# Shaping a minibinder for a MarR family regulator

The starting design is a 73-residue minibinder with three helices, and the model cannot place it on its target with any confidence. That target is a MarR family winged helix-turn-helix transcriptional regulator from Demequina, possibly one domain of the full protein. All structures and binding effects here are model predictions, and experiments might show something different.

Target sequence: MEKRRQLIVDLVAQTQRLTRLAAQATGNSTPASAWRLLAILETEGPQRVGTLASAVRVSQPALTQLASHLCEQGLVTKGPDPTDARAAILTLTGEGATAIADWRAEIGGALSPYFASLNDEDWSHLAATVSLLSSLDREPS

Starting design: EDDFELELRREEFIGMVSELAGANPDGEELARRFEREWDRLMRETRGMSAEERARAFDALEDRYLELFAKAAQ

Folding the sequences together gives this model.
Amino acid sequence: MEKRRQLIVDLVAQTQRLTRLAAQATGNSTPASAWRLLAILETEGPQRVGTLASAVRVSQPALTQLASHLCEQGLVTKGPDPTDARAAILTLTGEGATAIADWRAEIGGALSPYFASLNDEDWSHLAATVSLLSSLDREPS
Amino acid sequence: EDDFELELRREEFIGMVSELAGANPDGEELARRFEREWDRLMRETRGMSAEERARAFDALEDRYLELFAKAAQ
């Protein structure tokens, strides 16, 4: 139990290090939560601001401010929820879809040299790890 | 990074460590200390280059991730 908890913490630390390295290598200071928000909209379609705040793990006021910034950049649009007048729905724009595709390509290009020493077995381990992480539930059981 | 982006980073970090630590009194105290140090660092690094500011906040996150890991054990 203790060794598994430490491994999880170490994994979190290494992912944060990779994210910082990507930001440094690309020169892009856009917050990770912005890219996560765009990715969720790309995969799951239009979402309520409150749902996105929970998924991105920020407060609703912070998510609302982030959404306004992304709207100003033309990456998302904000409209009313037809089923709840108090709620807003965010929708990814074509420009938003292009921005996240470009960001993914930039990351892949910028980080590849740091992985240059890995052999095929190492890449197999990484692929298995990414697959496992992709299958995890967003909420604990 | 501007102040809005730094506030988002603070919230993201607290959300993450709260999920890792659960309802742990030591973790809650560490979270309050982290917030105070983060806000102080925002004021103290104003005027630094973006790169120097980012390194300071990266270091603070790294220190607190280790502290949270120990408190969760």
């Amino acid at each position: 139990m203790e060794k598994r908890r430490q491994l999880i913490v170490d994994l979190v630390a290494q992912t944060q290090r990779l994210t910082r390295l990507a930001a440094q290598a690309t020169g892009n200071s856009t917050p990770a939560s912005a890219w996560r928000l765009l990715a969720i909209l790309e995969t799951e379609g239009p979402q309520r601001v409150g749902t996105l705040a929970s998924a991105v793990r920020v407060s609703q006021p912070a998510l609302t401010q982030l959404a306004s910034h992304l709207c100003e950049q033309g990456l998302v649009t904000k409209g009313p929820d037809p089923t709840d007048a108090r709620a807003a729905i965010l929708t990814l724009t074509g420009e938003g879809a292009t921005a996240i595709a470009d960001w993914r390509a930039e990351i892949g290009g910028a980080l590849s040299p740091y992985f240059a020493s890995l052999n095929d077995e190492d890449w197999s381990h990484l692929a298995a790890t990414v697959s496992l992480l992709s299958s995890l539930d967003r909420e604990p059981s | 990074e501007d102040d809005f982006e730094l506030e988002l980073r603070r919230e993201e970090f607290i959300g993450m460590v709260s999920e890792l630590a659960g309802a742990n009194p030591d973790g809650e105290e560490l979270a309050r200390r982290f917030e105070r140090e983060w806000d102080r660092l925002m004021r103290e690094t104003r005027g630094m280059s973006a790169e120097e500011r980012a390194r300071a906040f990266d270091a603070l996150e790294d220190r607190y991730l280790e502290l949270f890991a120990k408190a969760a054990q």

Each variant is made from, and compared with, the working design, meaning the best one so far. Substitutions are always in the binder.

## E to R at position 12, L to F at position 20

What happens when helix 1 takes a reversed charge and an extra aromatic ring?

Result: The variant is inferior by the score. Neither it nor the start has a reliable pose, so no contact can explain the difference. The start remains the working design.

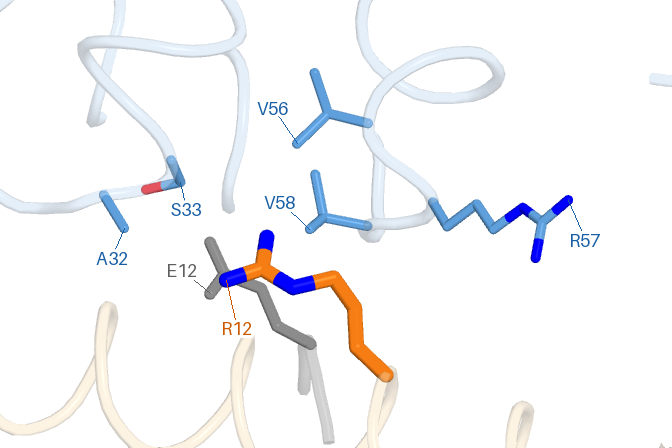
E to R at position 12 near target S33 and R57, with the old side chain gray, the new one orange and target residues blue. In every panel, a dashed line is a polar contact in that particular model; a bond that most other predictions lack is treated as absent in the text.

## E to H at position 5, E to V at position 11, D to Q at position 58, L to F at position 65

Does it matter if helices 1 and 3 shed three negative charges and gain a phenylalanine?

Result: These substitutions are predicted to destabilize the complex and are dropped. The binder's placement is still uncertain, which leaves the cause open.

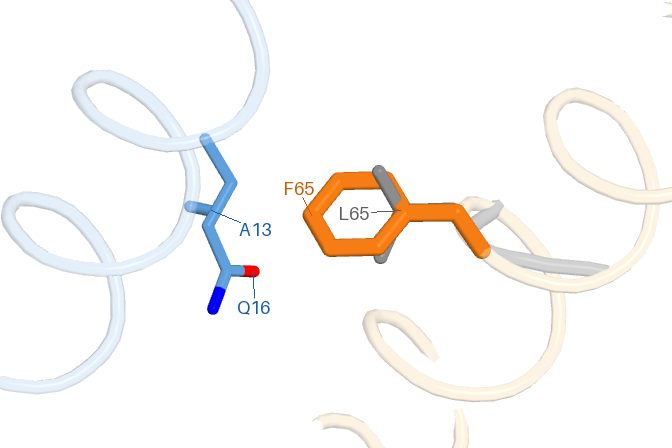
L to F at position 65 beside target A13 and Q16, with the old binder laid onto the new pose.

## F to L at position 4, E to F at position 5

What does a pair of hydrophobic residues do at the beginning of helix 1?

Result: The variant is far superior by the score and becomes the working design. The binder now has a confident pose. Its L4 rests against target Q65 and H69, while its F5 lies against target S29, T30, P31 and H69. Proline and histidine rings make good partners for an aromatic side chain, so phenylalanine plausibly suits this patch better than a charged glutamate. The two substitutions arrive together, however, and neither can claim the gain alone.

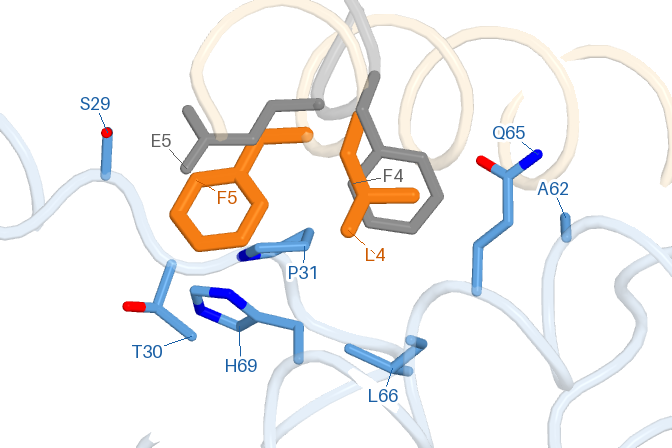
F to L at position 4 and E to F at position 5, with target P31, Q65 and H69.

## E to Y at position 19, D to L at position 58

How does the design respond when acids in helices 1 and 3 give way to larger, uncharged residues?

Result: A large destabilization is predicted, and the variant is discarded. In the working design, binder E19 forms a salt bridge with target R57. Binder D58 forms another with target R20, along with packing and a backbone hydrogen bond. Tyrosine and leucine cannot pair with these positive charges, which may be why the pose becomes unreliable.

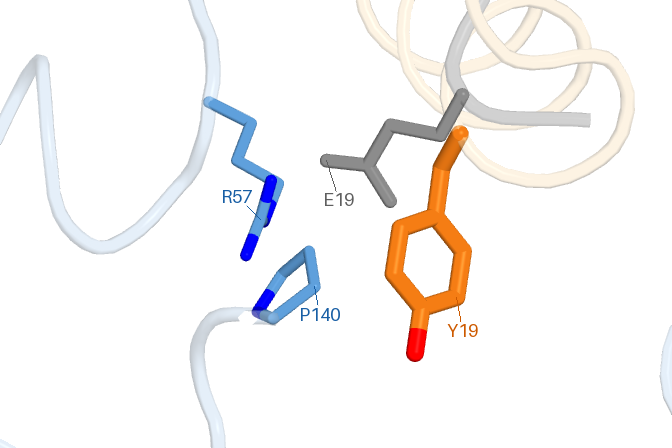
E to Y at position 19 near target R57 and P140, with the variant laid onto the earlier design's pose.

## E to L at position 1, F to S at position 5, E to N at position 11, E to D at position 61

What follows from a hydrophobic first residue and three shorter side chains in the helices?

Result: The variant is far inferior by the score and is set aside. No dependable pose remains. Serine is too small to cover the patch around target P31 as binder F5 does. Binder E11 packs against target V58 and S59 and hydrogen bonds to S59, including its backbone, and asparagine may fall short. Binder E1's contact with target H69 and E61's salt bridge with target R20 are also at stake, so the blame cannot be divided.

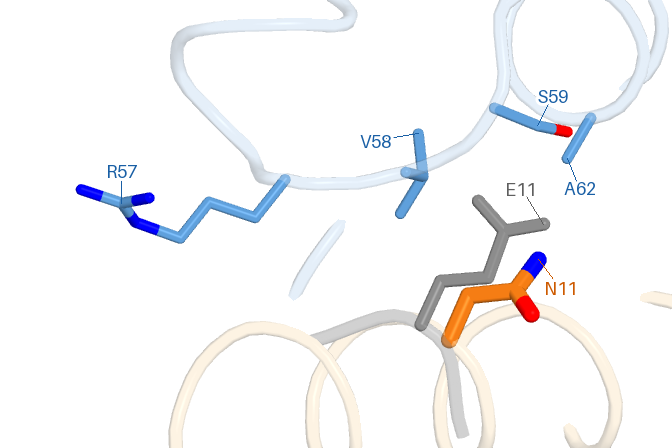
E to N at position 11, with target V58, S59 and A62.

## E to Q at position 1, L to Q at position 4, F to Y at position 13, L to V at position 65

What comes of two glutamines near the N-terminus, an added hydroxyl in helix 1 and a smaller residue in helix 3?

Result: The set is predicted to destabilize the complex greatly, so the working design stands. The model no longer settles on a pose. Binder L4 packs against target Q65 and H69, and binder L65 against target V12 and A13. Making the first polar and the second shorter may weaken both patches. Binder E1 also touches target H69, whereas F13 only grazes target Q16.

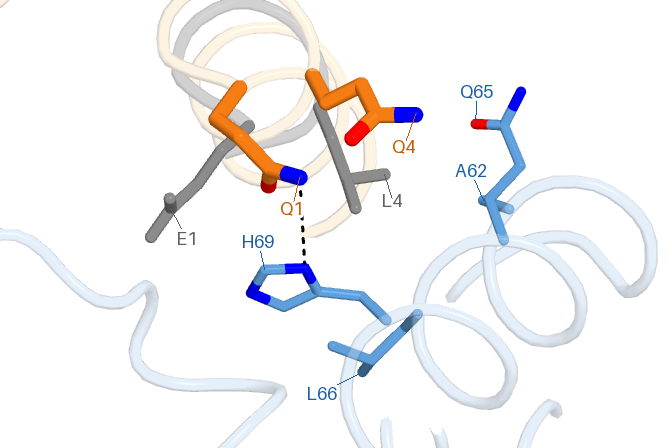
L to Q at position 4 and E to Q at position 1, with target Q65, L66 and H69.

## E to I at position 12, M to F at position 16

How does the middle of helix 1 fare with more hydrophobic side chains?

Result: By the score it is far inferior, and neither substitution is kept. Binder E12 hydrogen bonds to target S33, backbone included, which isoleucine's side chain cannot do. Binder M16 lies against target V12, where a rigid ring may fit less easily than flexible methionine. Either could account for the loss of a confident pose.

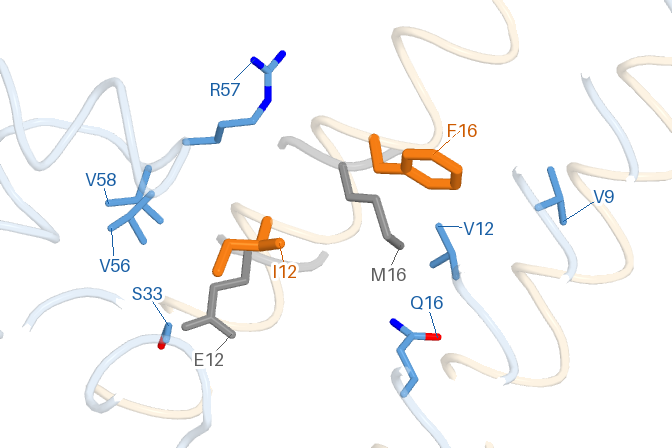
E to I at position 12 and M to F at position 16, with target V12, Q16 and S33.

## F to Y at position 5, E to M at position 11, E to Y at position 12

What is the effect of two tyrosines and a methionine along helix 1?

Result: The complex is predicted to be strongly destabilized, and the variant is dropped. Its placement is uncertain. Tyrosine preserves the ring that binder F5 sets against target P31, so suspicion falls more naturally on the glutamates, whose hydrogen bonds to target S59 and S33 the replacements are poorly shaped to reproduce. Tyrosine at position 5 is not tested alone, though.

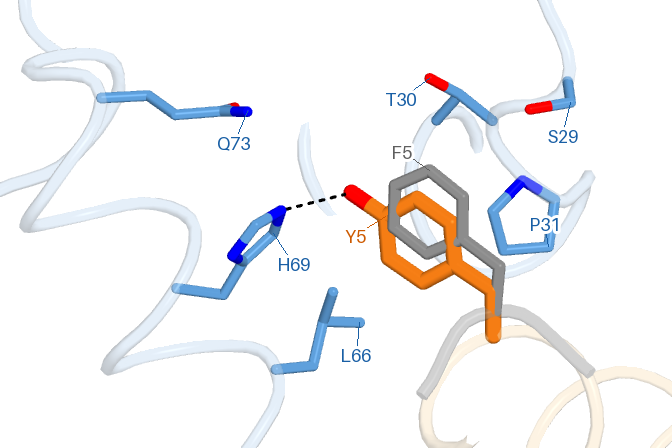
F to Y at position 5, with target S29, T30, P31 and H69.

## E to R at position 1, E to F at position 11, Q to N at position 73

What if both termini change and helix 1 gains another ring?

Result: This variant is inferior by the score and is not retained. It too lacks a trustworthy pose. Binder E1 touches target H69, and binder Q73 only brushes target R5 and Q6. The likelier cost is at position 11, since phenylalanine's side chain cannot hydrogen bond to target S59.

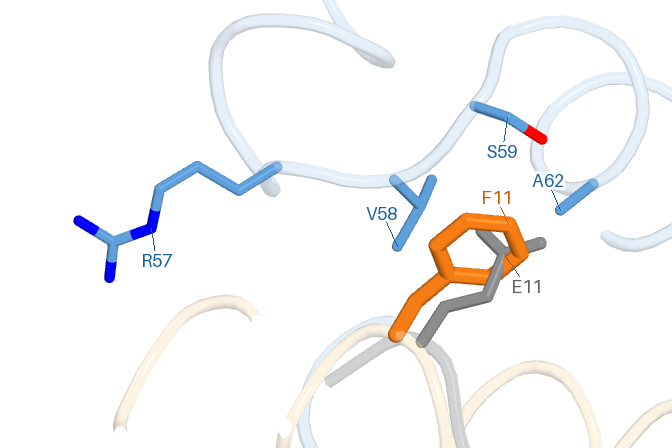
E to F at position 11, with target V58, S59 and A62.

## L to Y at position 4, F to Q at position 5, Q to E at position 73

What happens with more polar residues early in helix 1 and an acid at the C-terminus?

Result: The prediction is a large destabilization, leaving the working design unchanged. The pose is again in doubt. Binder L4 and F5 together cover the surface from target P31 to H69, and a bulkier residue followed by a polar one probably fits it badly. Binder Q73 has only faint contacts to lose.

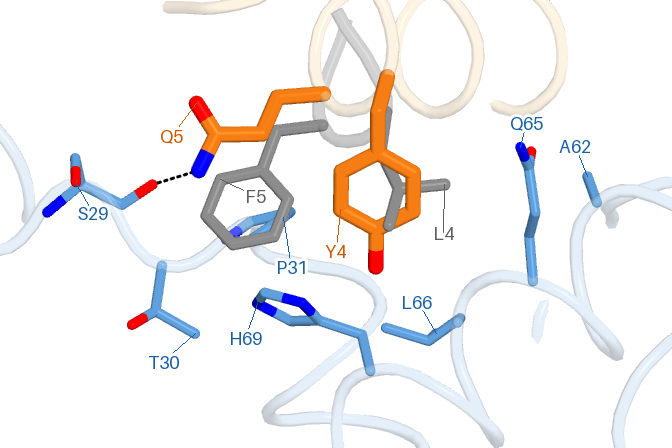
L to Y at position 4 and F to Q at position 5, with target P31, Q65 and H69.

## E to Q at position 11, E to D at position 19

What do two conservative substitutions in helix 1 amount to?

Result: They are predicted to stabilize the complex, and both enter the working design. Binder Q11 has glutamate's length and keeps the hydrogen bonds to target S59 and the packing on V58, though it no longer packs on S59. Binder D19 keeps the salt bridge with target R57. Elsewhere, binder E61 and Q73 gain hydrogen bonds to target Q16 and Q6, respectively, so the benefit may come from a small adjustment in how the binder sits.

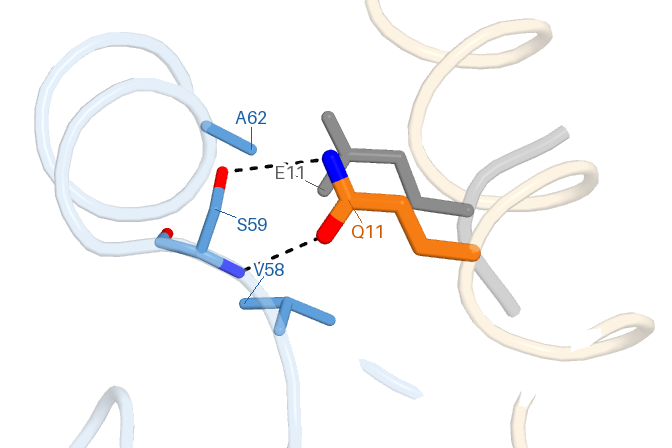
E to Q at position 11, with target V58, S59 and A62.

## S to T at position 18, E to A at position 28

How much does an added methyl group in helix 1 or a lost charge in helix 2 count?

Result: The variant is about level by the score and is not adopted. Neither position touches the target consistently before or after, which fits the lack of effect.

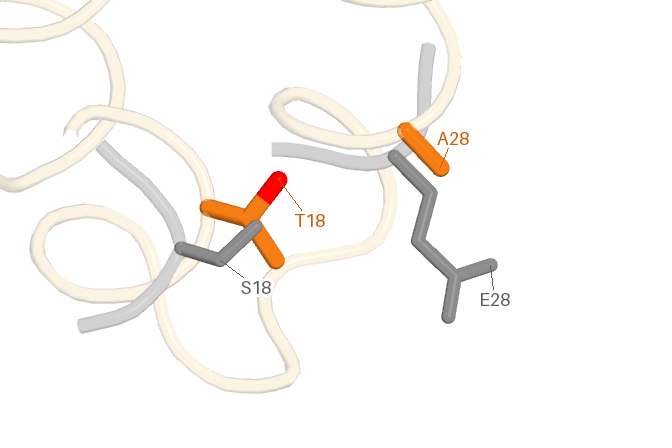
S to T at position 18 and E to A at position 28, with no target residue close enough to draw.

## R to K at position 10, Q to E at position 11, A to I at position 31, A to V at position 56

What happens when glutamate returns to position 11 alongside a substitution in each helix?

Result: Predicted stability is essentially unchanged, and the working design stays. Binder positions 10, 31 and 56 make no lasting target contact. E11 makes the same contacts with target V58 and S59 as Q11, suggesting that reach and hydrogen bonding matter more here than charge.

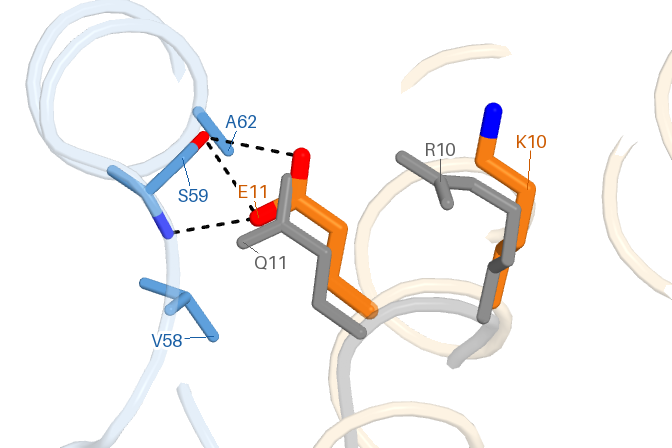
Q to E at position 11 and R to K at position 10, with target V58 and S59.

## E to S at position 1, A to S at position 50, A to V at position 69, Q to R at position 73

How does the design take new residues at both termini and two in helix 3?

Result: It is superior by the score, and all four are carried forward. Binder R73 trades glutamine's hydrogen bond with target Q6 for packing there and a salt bridge with target D10. Binder V69 brings a larger hydrophobic side chain to target V9, which alanine already touched. Either may help, but neither is isolated.

Binder S1 now only skims target H69, binder L4 loses contact with it, and position 50 stays clear of the target. Meanwhile, binder E12, M16 and L20 gain packing on target A32, Q16 and V9, respectively.

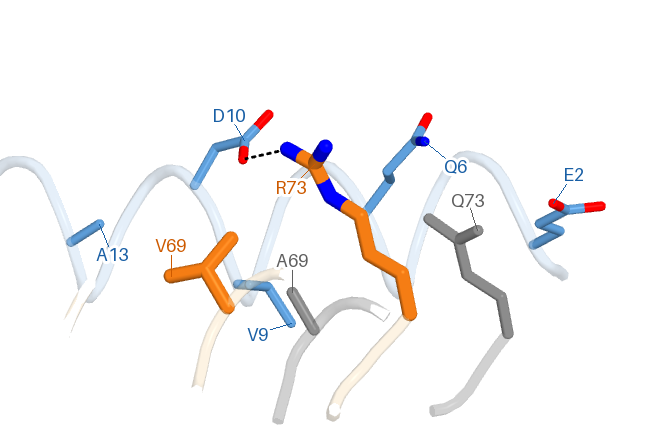
Q to R at position 73 and A to V at position 69, with target Q6, V9 and D10.

## G to A at position 15, A to G at position 23, A to H at position 54

What comes of an alanine in helix 1, a glycine in the next loop and a histidine in helix 3?

Result: The trio is predicted to stabilize the complex and joins the working design. Binder A15 packs against target R57, which glycine hardly reached, and alanine also generally favors a helix. Binder H54 makes a new contact with target S29, while position 23 still has no steady partner. The gain may come from filling these two gaps at the interface.

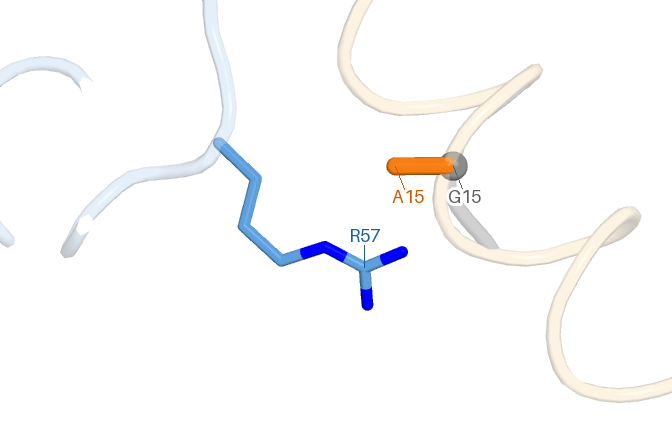
G to A at position 15 beside target R57.

## F to D at position 5, F to V at position 13, D to E at position 58

What follows when helix 1 gives up two rings and an acid in helix 3 grows longer?

Result: The variant is far inferior by the score and is discarded. Binder D5 retains contact with target P31 but loses the contacts F5 makes with S29, T30 and H69. Binder E58 keeps the hydrogen bond to target Q24 but no longer packs on R20. Position 13 just grazes target Q16 either way. The lost packing, especially at position 5, is the most plausible cause.

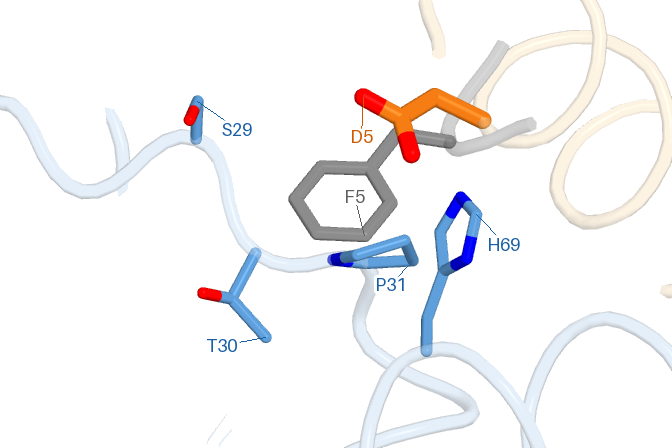
F to D at position 5, with target S29, T30, P31 and H69.

## D to P at position 3, D to A at position 26

What does removing an aspartate from each of the first two helices do?

Result: The complex is predicted to be about as stable as before, so neither is taken up. Both positions lack steady target contacts throughout. Proline is probably tolerated because a helix's first turn accommodates it readily.

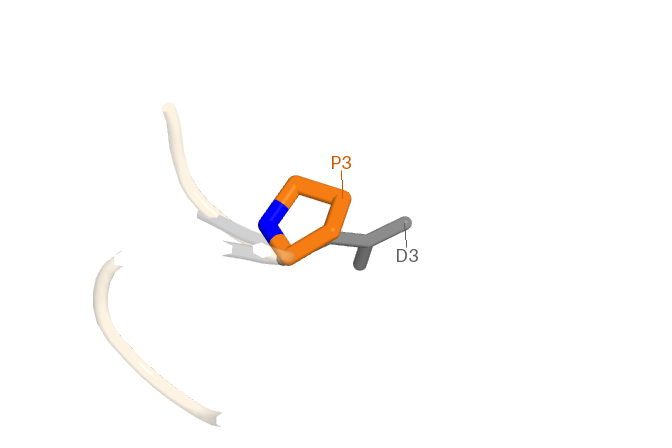
D to P at position 3, with no target residue close enough to draw.

## R to I at position 9, Q to D at position 11, L to A at position 65

How do three smaller side chains in helices 1 and 3 affect the design?

Result: They are predicted to destabilize the complex severely and are rejected. The confident pose disappears. Aspartate, like asparagine earlier, may be too short for the hydrogen bonds binder Q11 makes with target S59. Alanine offers little of the surface that binder L65 now presents to target A13 and Q16. Binder R9 has only marginal contact with target P31.

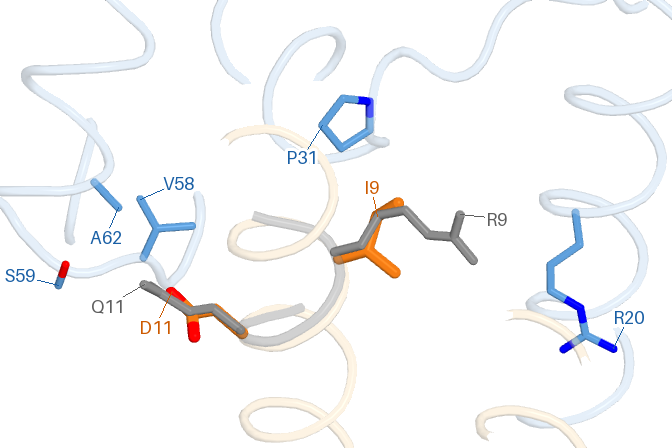
Q to D at position 11 and R to I at position 9, with target P31, V58 and S59.

## The final design

The best design overall is the one formed by the substitutions at positions 15, 23 and 54, together with those kept before them. It is far superior to the start by the score, and its predicted interface is confident.

Final design: SDDLFLELRRQEFIAMVSDLAGGNPDGEELARRFEREWDRLMRETRGMSSEERHRAFDALEDRYLELFVKAAR

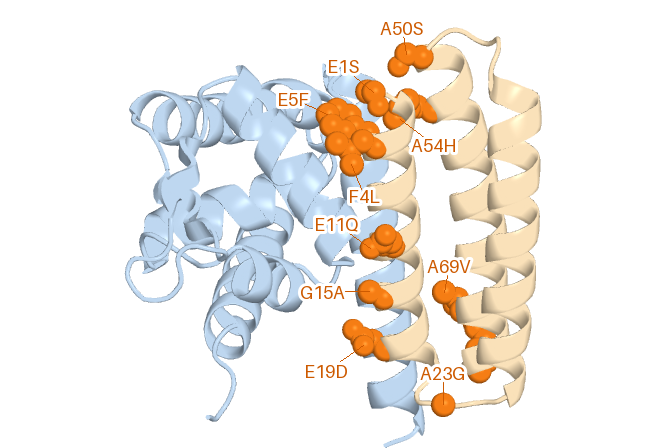
The whole final complex, with the target pale blue, the binder pale orange and side chains that differ from the start as orange spheres.

## What this target wants from a binder

The predictions favor a hydrophobic cluster early in helix 1. Binder L4, F5 and L8 together cover target S29 to P31, V58, A62, Q65, L66 and H69. Further along, they favor glutamine or glutamate at position 11 for target S59, glutamate at 12 for target A32 and S33, and alanine at 15 and an acid at 19 for target R57.

A second, largely hydrophobic patch sets binder M16, L20, L65, V69 and A72 against target V9, V12, A13 and Q16. Polar residues border it, with binder D58 meeting target R20 and Q24, E61 meeting Q16, and R73 meeting Q6. The salt bridge from R73 to target D10 does not persist in the final model. Binder H54 adds packing on target S29.

The predictions disfavor small or polar replacements for F5, shorter or hydrophobic residues at 11, loss of the acids at 12, 19 and 58, and shrinking L65. Each warning rests on variants with several substitutions, so it is an inference about any single position. Changes away from the interface generally make little predicted difference.